The target is a PRD domain-containing protein from Bacillota.

Target sequence: MKVIKNINNNVSLCMDSTGREVIAFGKGIGFIKPPHEISLGKVERTFYNINEFDFEVIKNIPVSVMKAAIRIVDEVESNLNITLMSTTTIALADHINFAIKRQKKAISLDLTLQEDIKQTYRAEMDEAYKAIEIINKETNIMLDKKEAATIALHFINNQIDEEKSRQNISEDIIQDSICIIESEFGVSINKKSFNYSRFVTHMNYLLRRSLKDSQIQSSNSDFFEKVKEEHPITYKCTVEINQLFRERLGIELNDEENLYFMLHVNRLYSRDLEVN

Starting binder sequence: MSRDERNEKFLRIFEKLYKKLKREFEEFPNSSDPAFEFFRDLFKRMERFLDFFRKNGHRFSDDQMTSFLNRFSFFLIELFELLILMRDRRRRR

A model of the two together, with the target as the first chain:
Amino acid sequence: MKVIKNINNNVSLCMDSTGREVIAFGKGIGFIKPPHEISLGKVERTFYNINEFDFEVIKNIPVSVMKAAIRIVDEVESNLNITLMSTTTIALADHINFAIKRQKKAISLDLTLQEDIKQTYRAEMDEAYKAIEIINKETNIMLDKKEAATIALHFINNQIDEEKSRQNISEDIIQDSICIIESEFGVSINKKSFNYSRFVTHMNYLLRRSLKDSQIQSSNSDFFEKVKEEHPITYKCTVEINQLFRERLGIELNDEENLYFMLHVNRLYSRDLEVN
Amino acid sequence: MSRDERNEKFLRIFEKLYKKLKREFEEFPNSSDPAFEFFRDLFKRMERFLDFFRKNGHRFSDDQMTSFLNRFSFFLIELFELLILMRDRRRRR
């Protein structure tokens, strides 16, 4: 994945091997003058299918709000075992930023549907209350708990439906991918950790996306040679898991998908797993 | 439903909602209420979001259309809640 333009210190516009535009978020990602290959260690999140409107939103969103939105989406997907649409993080960040501006003027919205949401979508409301705590910690704002209902709507309305047969296939492939990682790193993965849950959620997303759109050409590029040099075990895991996808589903992962996958593999085996 | 039929259905629905919101925006007399400042800002952002749809909606995949509709509904929810808040403040005074 090649950086085309730096948006700010923590946000870059990138191009994948198929020519698709991708937004990369991460600490200091915008300090290196383009063009260059993206650094795996600096990328916290990638966003694809970004339209002109969302591009303008991400330019103006404070980094603390974007970090909160990323954490919230990750925790919601993990805790509820769901997949949210790829545009959810930016839309949620935009909403949070607007809610913070309202709070500063002592304006709080009391959503008329709040009681219906609480009764029907208790799990999403519980996650929304946790989200307010994440927001308050990341931004040092004391956001009113009345905002929880509108935050919960982002989780409710942006869930992606999954078929039962896909769930069964996903579980098998995920378990085999975990076995590959455990074997290559010589470790036992804690299936109760946040990083495991994030990995499972990402694998489900990749499987669903790949089943919809499967024709992607992988280049034998300097990108993979750089990753091989810097993260040889992660690279080997990626190659083996790509083979698993090819054999089981007839699917080839593109450079963006492989980068995002490698980010999750690195997180899964790193010492950050011991903290979570 | 074809993409053209879906696009036309969307335009009819959101043009009706847009016209209602625009009338409320233009007829609101009190510019000093902080809630109106946020209504104005959010309405202007929604207008730009609709302009984006007018330019690009014919190219949207089903997923892109779903994402757009979800995002637009959040604009509508907040705009109508701000209208309710502003109307309640006027009636109490």
């Amino acid at each position: 994945m090649k950086v085309i333009k730096n948006i700010n210190n923590n946000v870059s516009l990138c191009m994948d091997s198929t020519g698709r535009e991708v937004i990369a978020f991460g600490k200091g990602i915008g300090f290196i003058k383009p063009p260059h290959e993206i650094s795996l260690g600096k990328v916290e999140r990638t966003f694809y299918n970004i339209n002109e409107f969302d591009f303008e939103v991400i330019k103006n969103i404070p980094v603390s709000v974007m970090k909160a939105a990323i954490r919230i989406v990750d925790e919601v997907e993990s805790n509820l075992n769901i997949t949210l649409m790829s545009t959810t993080t930016i839309a949620l960040a935009d909403h949070i930023n607007f809610a913070i501006k309202r709070q500063k003027k002592a304006i709080s919205l009391d959503l008329t549907l709040q009681e219906d949401i609480k009764q029907t979508y208790r799990a999403e409301m519980d996650e929304a209350y946790k989200a307010i705590e994440i927001i308050n910690k990341e931004t040092n704002i004391m956001l009113d708990k009345k905002e929880a209902a509108t935050i919960a709507l982002h989780f409710i309305n942006n869930q992606i439906d999954e078929e039962k047969s896909r769930q069964n296939i996903s579980e098998d492939i995920i378990q085999d991918s975990i076995c590959i990682i455990e074997s290559e790193f010589g470790v036992s993965i804690n299936k109760k950790s946040f990083n495991y849950s994030r990995f499972v959620t990402h694998m489900n997303y990749l499987l669903r996306r790949s089943l919809k759109d499967s024709q992607i050409q992988s280049s034998n590029s300097d990108f993979f040679e750089k990753v091989k040099e810097e993260h040889p075990i992660t690279y080997k895991c990626t190659v083996e898991i790509n083979q698993l996808f090819r054999e089981r589903l007839g699917i080839e992962l593109n450079d963006e998908e492989n980068l995002y996958f490698m980010l999750h593999v690195n997180r899964l085996y790193s010492r950050d797993l011991e903290v979570n | 439903m074809s993409r053209d039929e879906r696009n036309e259905k969307f335009l009819r629905i959101f043009e009706k909602l847009y016209k209602k919101l625009k009338r409320e925006f233009e007829e609101f007399p009190n510019s000093s209420d902080p809630a109106f400042e946020f209504f104005r800002d959010l309405f202007k952002r929604m207008e730009r979001f609709l302009d984006f749809f007018r330019k690009n909606g014919h190219r949207f995949s089903d997923d892109q259309m779903t994402s757009f509709l979800n995002r637009f509904s959040f604009f509508l929810i907040e705009l109508f809640e701000l209208l309710i808040l502003m109307r309640d403040r006027r009636r109490r005074r």

All structures and binding changes here came from a model's predictions, and none were measured.

## Candidate 1

R71->W vs. the starting design: far weaker predicted binding. R71, on the binder's third helix, had formed salt bridges with the target's D54 and D94 while resting against F53 and A91. With tryptophan there, the model could not place the binder reliably. A bulky, neutral ring probably made a poor partner for two acidic side chains.

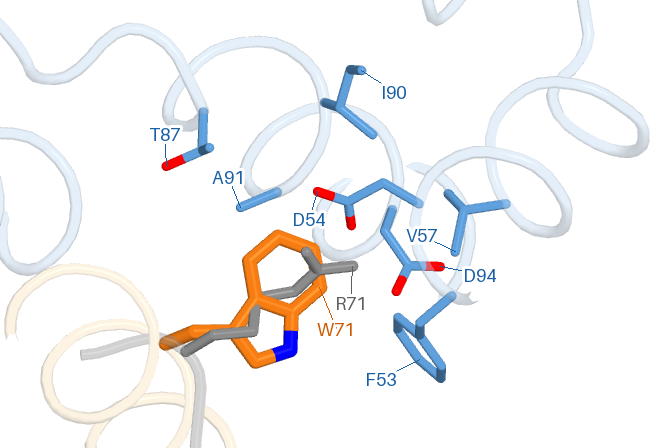
R71->W overlaid on the earlier pose near target F53, D54, A91 and D94, with the old side chain gray, the new one orange and target residues blue. Dashes in these pictures mark polar contacts in a single prediction; the discussion ignores those that don't recur across predictions.

## Candidate 2

With F49->R, the predicted interface was likely far worse than that of the running best, still the starting design. F49, on the binder's second helix, had leaned on the target's F53, and the variant had no dependable bound structure. Target acids lay nearby, but this spot seemed to need a greasy side chain more than a positive charge.

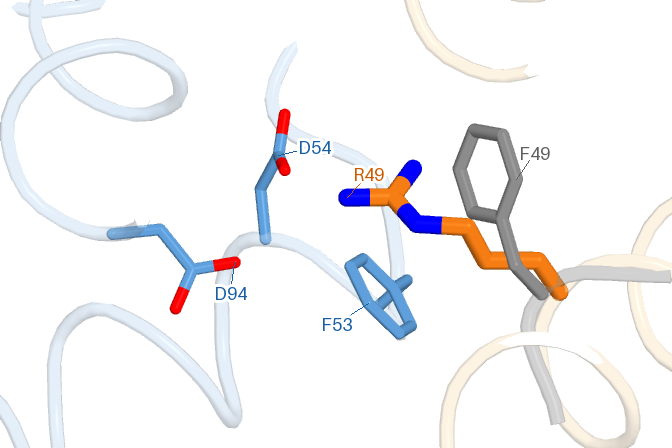
F49->R overlaid on the earlier pose, with target F53, D54 and D94.

## Candidate 3

On this prediction, F52->Y and S67->T together weakened binding. The binder's F52 had lain against the target's N51 and E52, and its S67 had hydrogen-bonded to target T87. The mutations added just a hydroxyl and a methyl group, yet the binding arrangement became uncertain. The contacts did not reveal which was responsible.

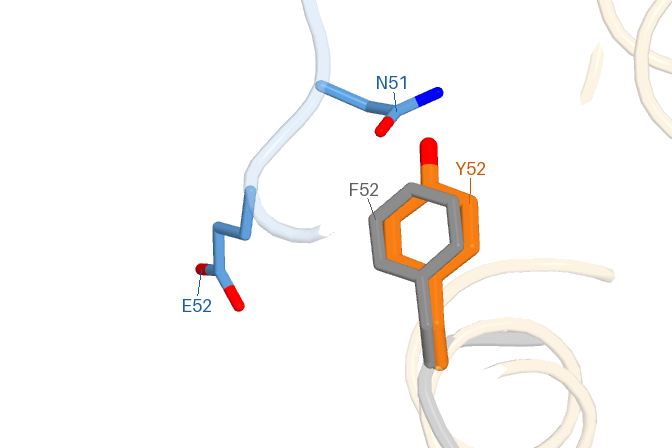
F52->Y overlaid on the earlier pose, beside target N51 and E52.

## Candidate 4

Adding F52->L, F74->Y, I77->A and L82->F was expected to make binding much weaker. Besides shrinking F52, this altered three residues on the binder's third helix. F74 had sat against the target's L153 and H154, I77 had grazed L111 and L153, and L82 had met L109. No reliable complex emerged. Reshaping so much nonpolar surface may have spoiled the fit, though no single mutation could be blamed.

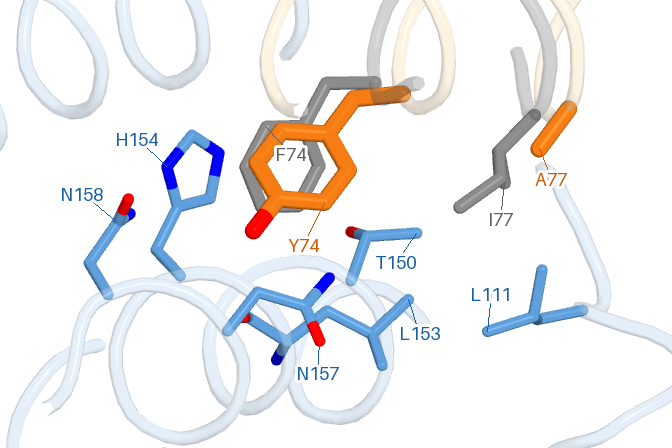
F74->Y and I77->A overlaid on the earlier pose, near target L111, L153 and H154.

## Candidate 5

With F38->W, F49->Y, F52->N and L82->F present, the binder's predicted hold loosened sharply. F38, on the second helix, had been nestled among the target's F98, K101, R102, K105 and I107, where tryptophan might have been too large. The binder's positions 49 and 52 also became more polar, and 82 bulkier. The model settled on no clear placement, leaving the separate effects unknown.

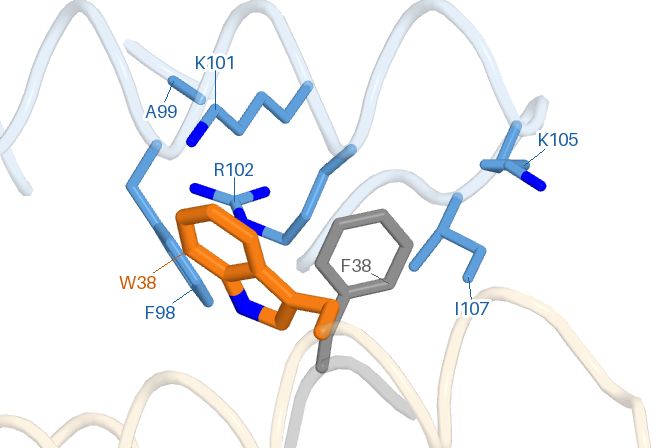
F38->W overlaid on the earlier pose, among target F98, K101, R102, K105 and I107.

## Candidate 6

R71->Y and F74->Q vs. the running best: far weaker predicted binding. The binder gave up both the charge that had paired with the target's D54 and D94 and the ring that had covered L153 and H154. Its position on the target was again unresolved. Losing the arginine had been costly in candidate 1, so that may have been explanation enough.

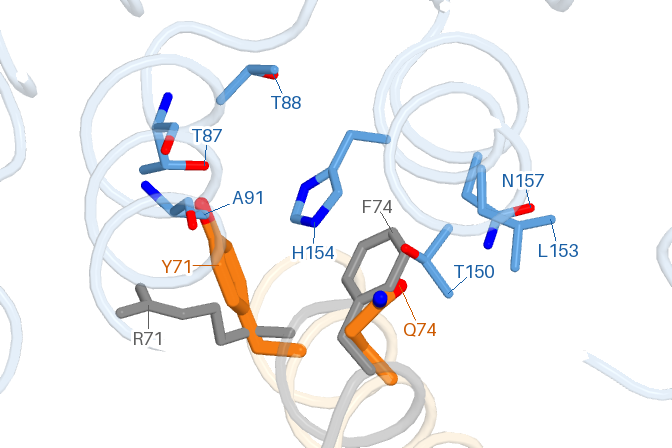
R71->Y and F74->Q overlaid on the earlier pose, near target A91, L153 and H154.

## Candidate 7

With F38->A, the predicted interface was likely better than that of the running best. Of the phenylalanine's target neighbors, alanine kept only R102. But the binder shifted: its E37 formed a salt bridge with target K105, its R45 reached F53 and its F74 reached N157, while its E78 left F98.

The large ring may have been propping the binder away from a better fit, a reminder that a residue with many contacts can still be in the way. This became the running best.

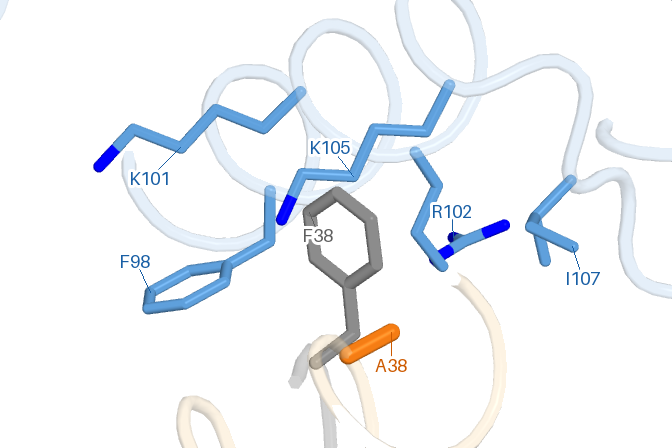
F38->A with target F98, K101, R102, K105 and I107.

## Candidate 8

On this prediction, E78->D made binding weaker. From the binder's third helix, E78 had made a salt bridge with the target's R102 and a hydrogen bond to H95, and had touched L109. Aspartate kept only L109. The binder also moved, pulling its R45 off target F53 and its I77 off L153. The charge was the same, but a side chain one carbon shorter apparently lacked the reach.

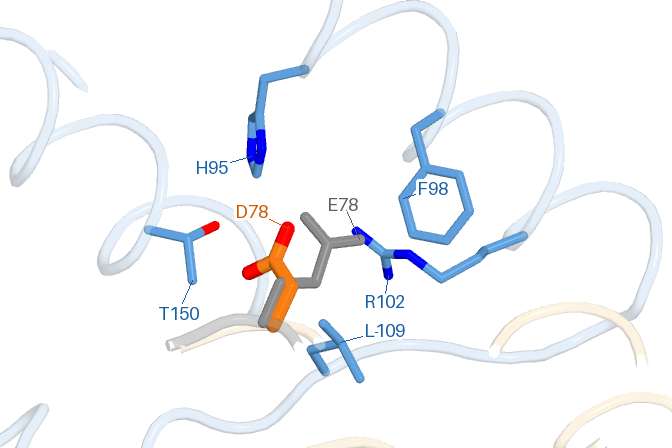
E78->D with target H95, R102 and L109.

## Candidate 9

Adding R71->Q and F74->L was expected to weaken binding. Glutamine lost the salt bridges to the target's D54 and D94 and only brushed A91 and H154. Leucine stayed on target L153 and H154 but no longer reached N157 or N158, and the binder's I77 slipped off L153 as the complex rearranged. Lost charge and reduced coverage could both have contributed.

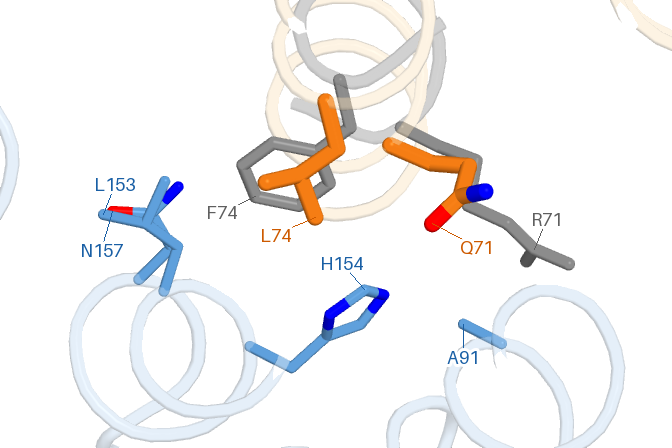
R71->Q and F74->L near target A91, L153, H154 and N157, with the old binder overlaid on the new pose.

## Candidate 10

With D41->E, F49->L, D63->E and E81->Q in place, the predicted hold tightened. On the binder's second helix, D41 had scarcely met the target, whereas the longer E41 lay against F98 and formed a salt bridge with K101. L49 preserved the nonpolar contact with target F53, and the binder's R48 joined it there as the binder repositioned. E63 stayed peripheral.

There were losses too. The binder's Q81 kept target L109 but gave up L111 and the hydrogen bonds to T112, while binder residues A38, I77 and E78 let go of R102, L153 and H95, respectively. The new salt bridge was a plausible source of the gain, but it was never tested alone. All four mutations were carried forward.

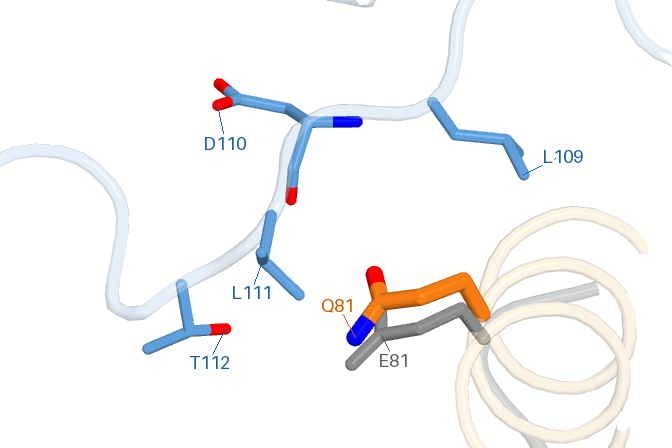
E81->Q near target L109, L111 and T112, with the old binder overlaid on the new pose.

## Candidate 11

P34->I vs. the running best: far weaker predicted binding. At this position on the binder's second helix, proline and isoleucine both touched the target's K105 and I107. In the shifted complex, the binder's R48 lost target F53 and its F74 lost N157, while its E78 regained H95. These contacts hardly explained so large a drop. Proline's rigid backbone may have helped set the helix in place.

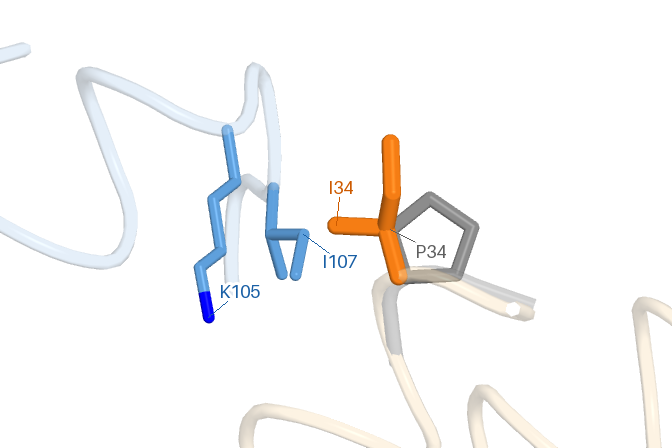
P34->I beside target K105 and I107, with the old binder overlaid on the new pose.

## Candidate 12

With E41->Q, F74->H, E78->D and F80->H, the predicted interface was likely worse than that of the running best. The binder's neutral Q41 lost the target's K101 and F98. Its D78 hydrogen-bonded to H95 but lost R102 and L109, and its H74 kept L153 and H154 but not N157. Binder position 80 had no lasting target contact either way. A new hydrogen bond from the binder's Q81 to the backbone of target D110 apparently could not offset the missing salt bridges and packing.

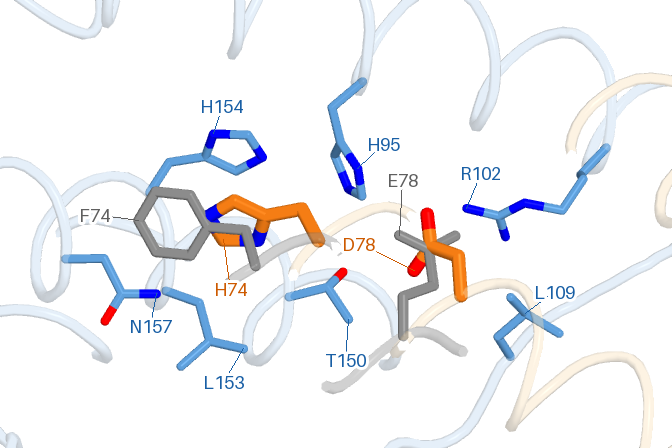
F74->H and E78->D with target H95, R102, L109, L153 and H154.

## Candidate 13

On this prediction, D4->R and A35->V strengthened binding. On the binder's second helix, A35 had only skimmed the target's I107. The larger valine settled against it, a natural pairing of branched nonpolar side chains, and the binder adjusted its position. Residue 4, on the binder's first helix, stayed out of steady contact. Valine was the more obvious explanation, though an indirect effect of the charge reversal remained possible. Both mutations joined the running best.

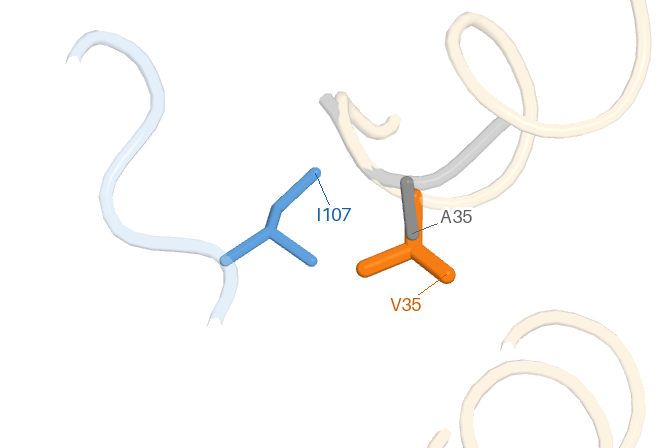
A35->V beside target I107.

## Candidate 14

Adding P34->I and R71->H was expected to make binding much weaker. The binder's P34 had rested on the target's K105, and its R71 had still bridged D54 and D94. The variant yielded no trustworthy complex. Histidine is shorter than arginine and mostly neutral, so it was unlikely to replace those bridges, and P34->I had already been damaging by itself.

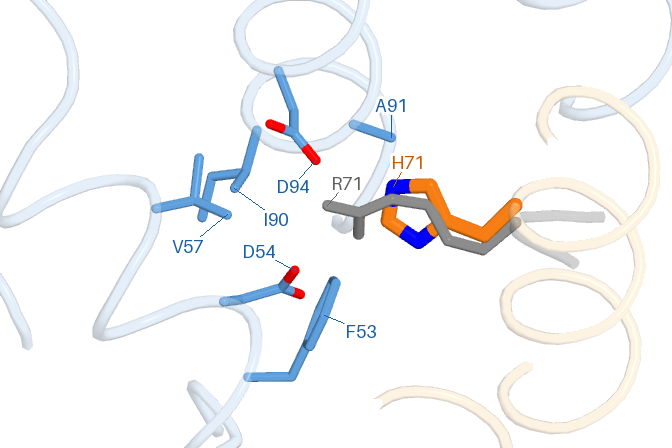
R71->H overlaid on the earlier pose, near target F53, D54, A91 and D94.

## Candidate 15

With R45->K, L49->N, S67->G and F75->Y present, the predicted hold loosened. The binder's K45 kept the salt bridge to the target's D94 and the contact with F53, but lost F98. N49 offered target F53 a more polar surface, and G67 had no hydroxyl to bond with target T87.

The binder's Y75 stayed on target F53 and gained a hydrogen bond to D94, while its R71 lost both of those partners. Tyrosine may have displaced the arginine, although the combined mutations left that uncertain.

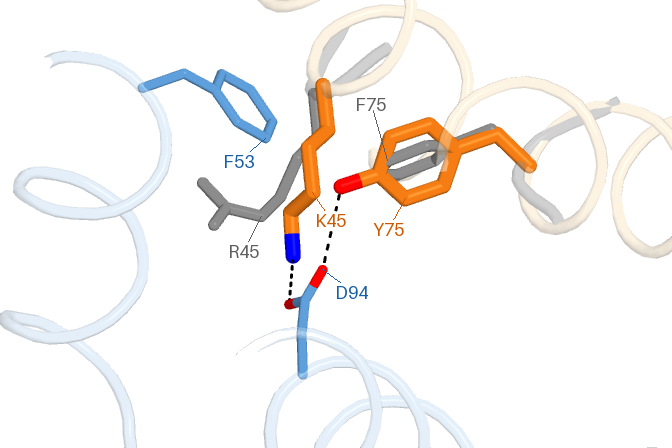
R45->K and F75->Y near target F53 and D94, with the old binder overlaid on the new pose.

## What this target wants from a binder

The best design overall was candidate 13, carrying D4->R, A35->V, F38->A, D41->E, F49->L, D63->E and E81->Q. It had a confidently modelled interface and was predicted to bind far better than the starting design.

Final binder sequence: MSRRERNEKFLRIFEKLYKKLKREFEEFPNSSDPVFEAFRELFKRMERLLDFFRKNGHRFSDEQMTSFLNRFSFFLIELFQLLILMRDRRRRR

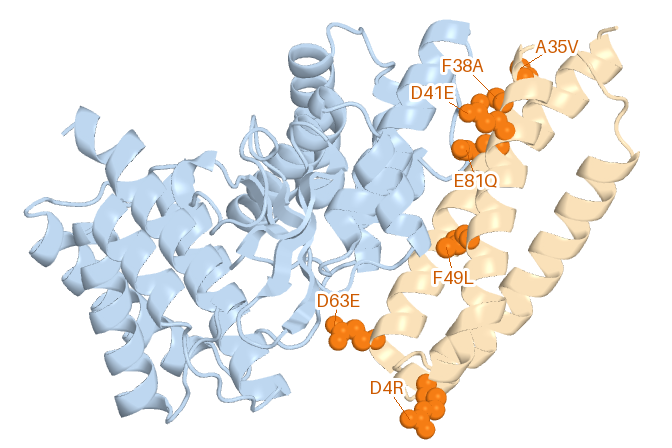
The final complex, with the target pale blue, the binder pale orange and side chains that differ from the start as orange spheres.

The predictions favored long, charged side chains on the binder's second and third helices. R71 paired with the target's D54 and D94, and R45 also engaged D94. The binder's glutamates at 37, 41 and 78 met the target's K105, K101 and R102, respectively.

Around these, the favored design supplied nonpolar packing: binder L49, F52 and F75 on the target's F53, L42 on F98, V35 on I107, F74 on L153 and H154, and L82 on L109. Small alanine was preferred to phenylalanine at binder position 38. The binder's S67 added a hydrogen bond to target T87, and its N70 bonded to N157 and N158.

The clearest things to avoid, according to the predictions, were replacing the binder's R71, shortening E78, putting arginine at 49 and swapping P34 for isoleucine. Every candidate that altered F52, S67 or F74 also fared worse, but always alongside other mutations, so the case for keeping those was less certain.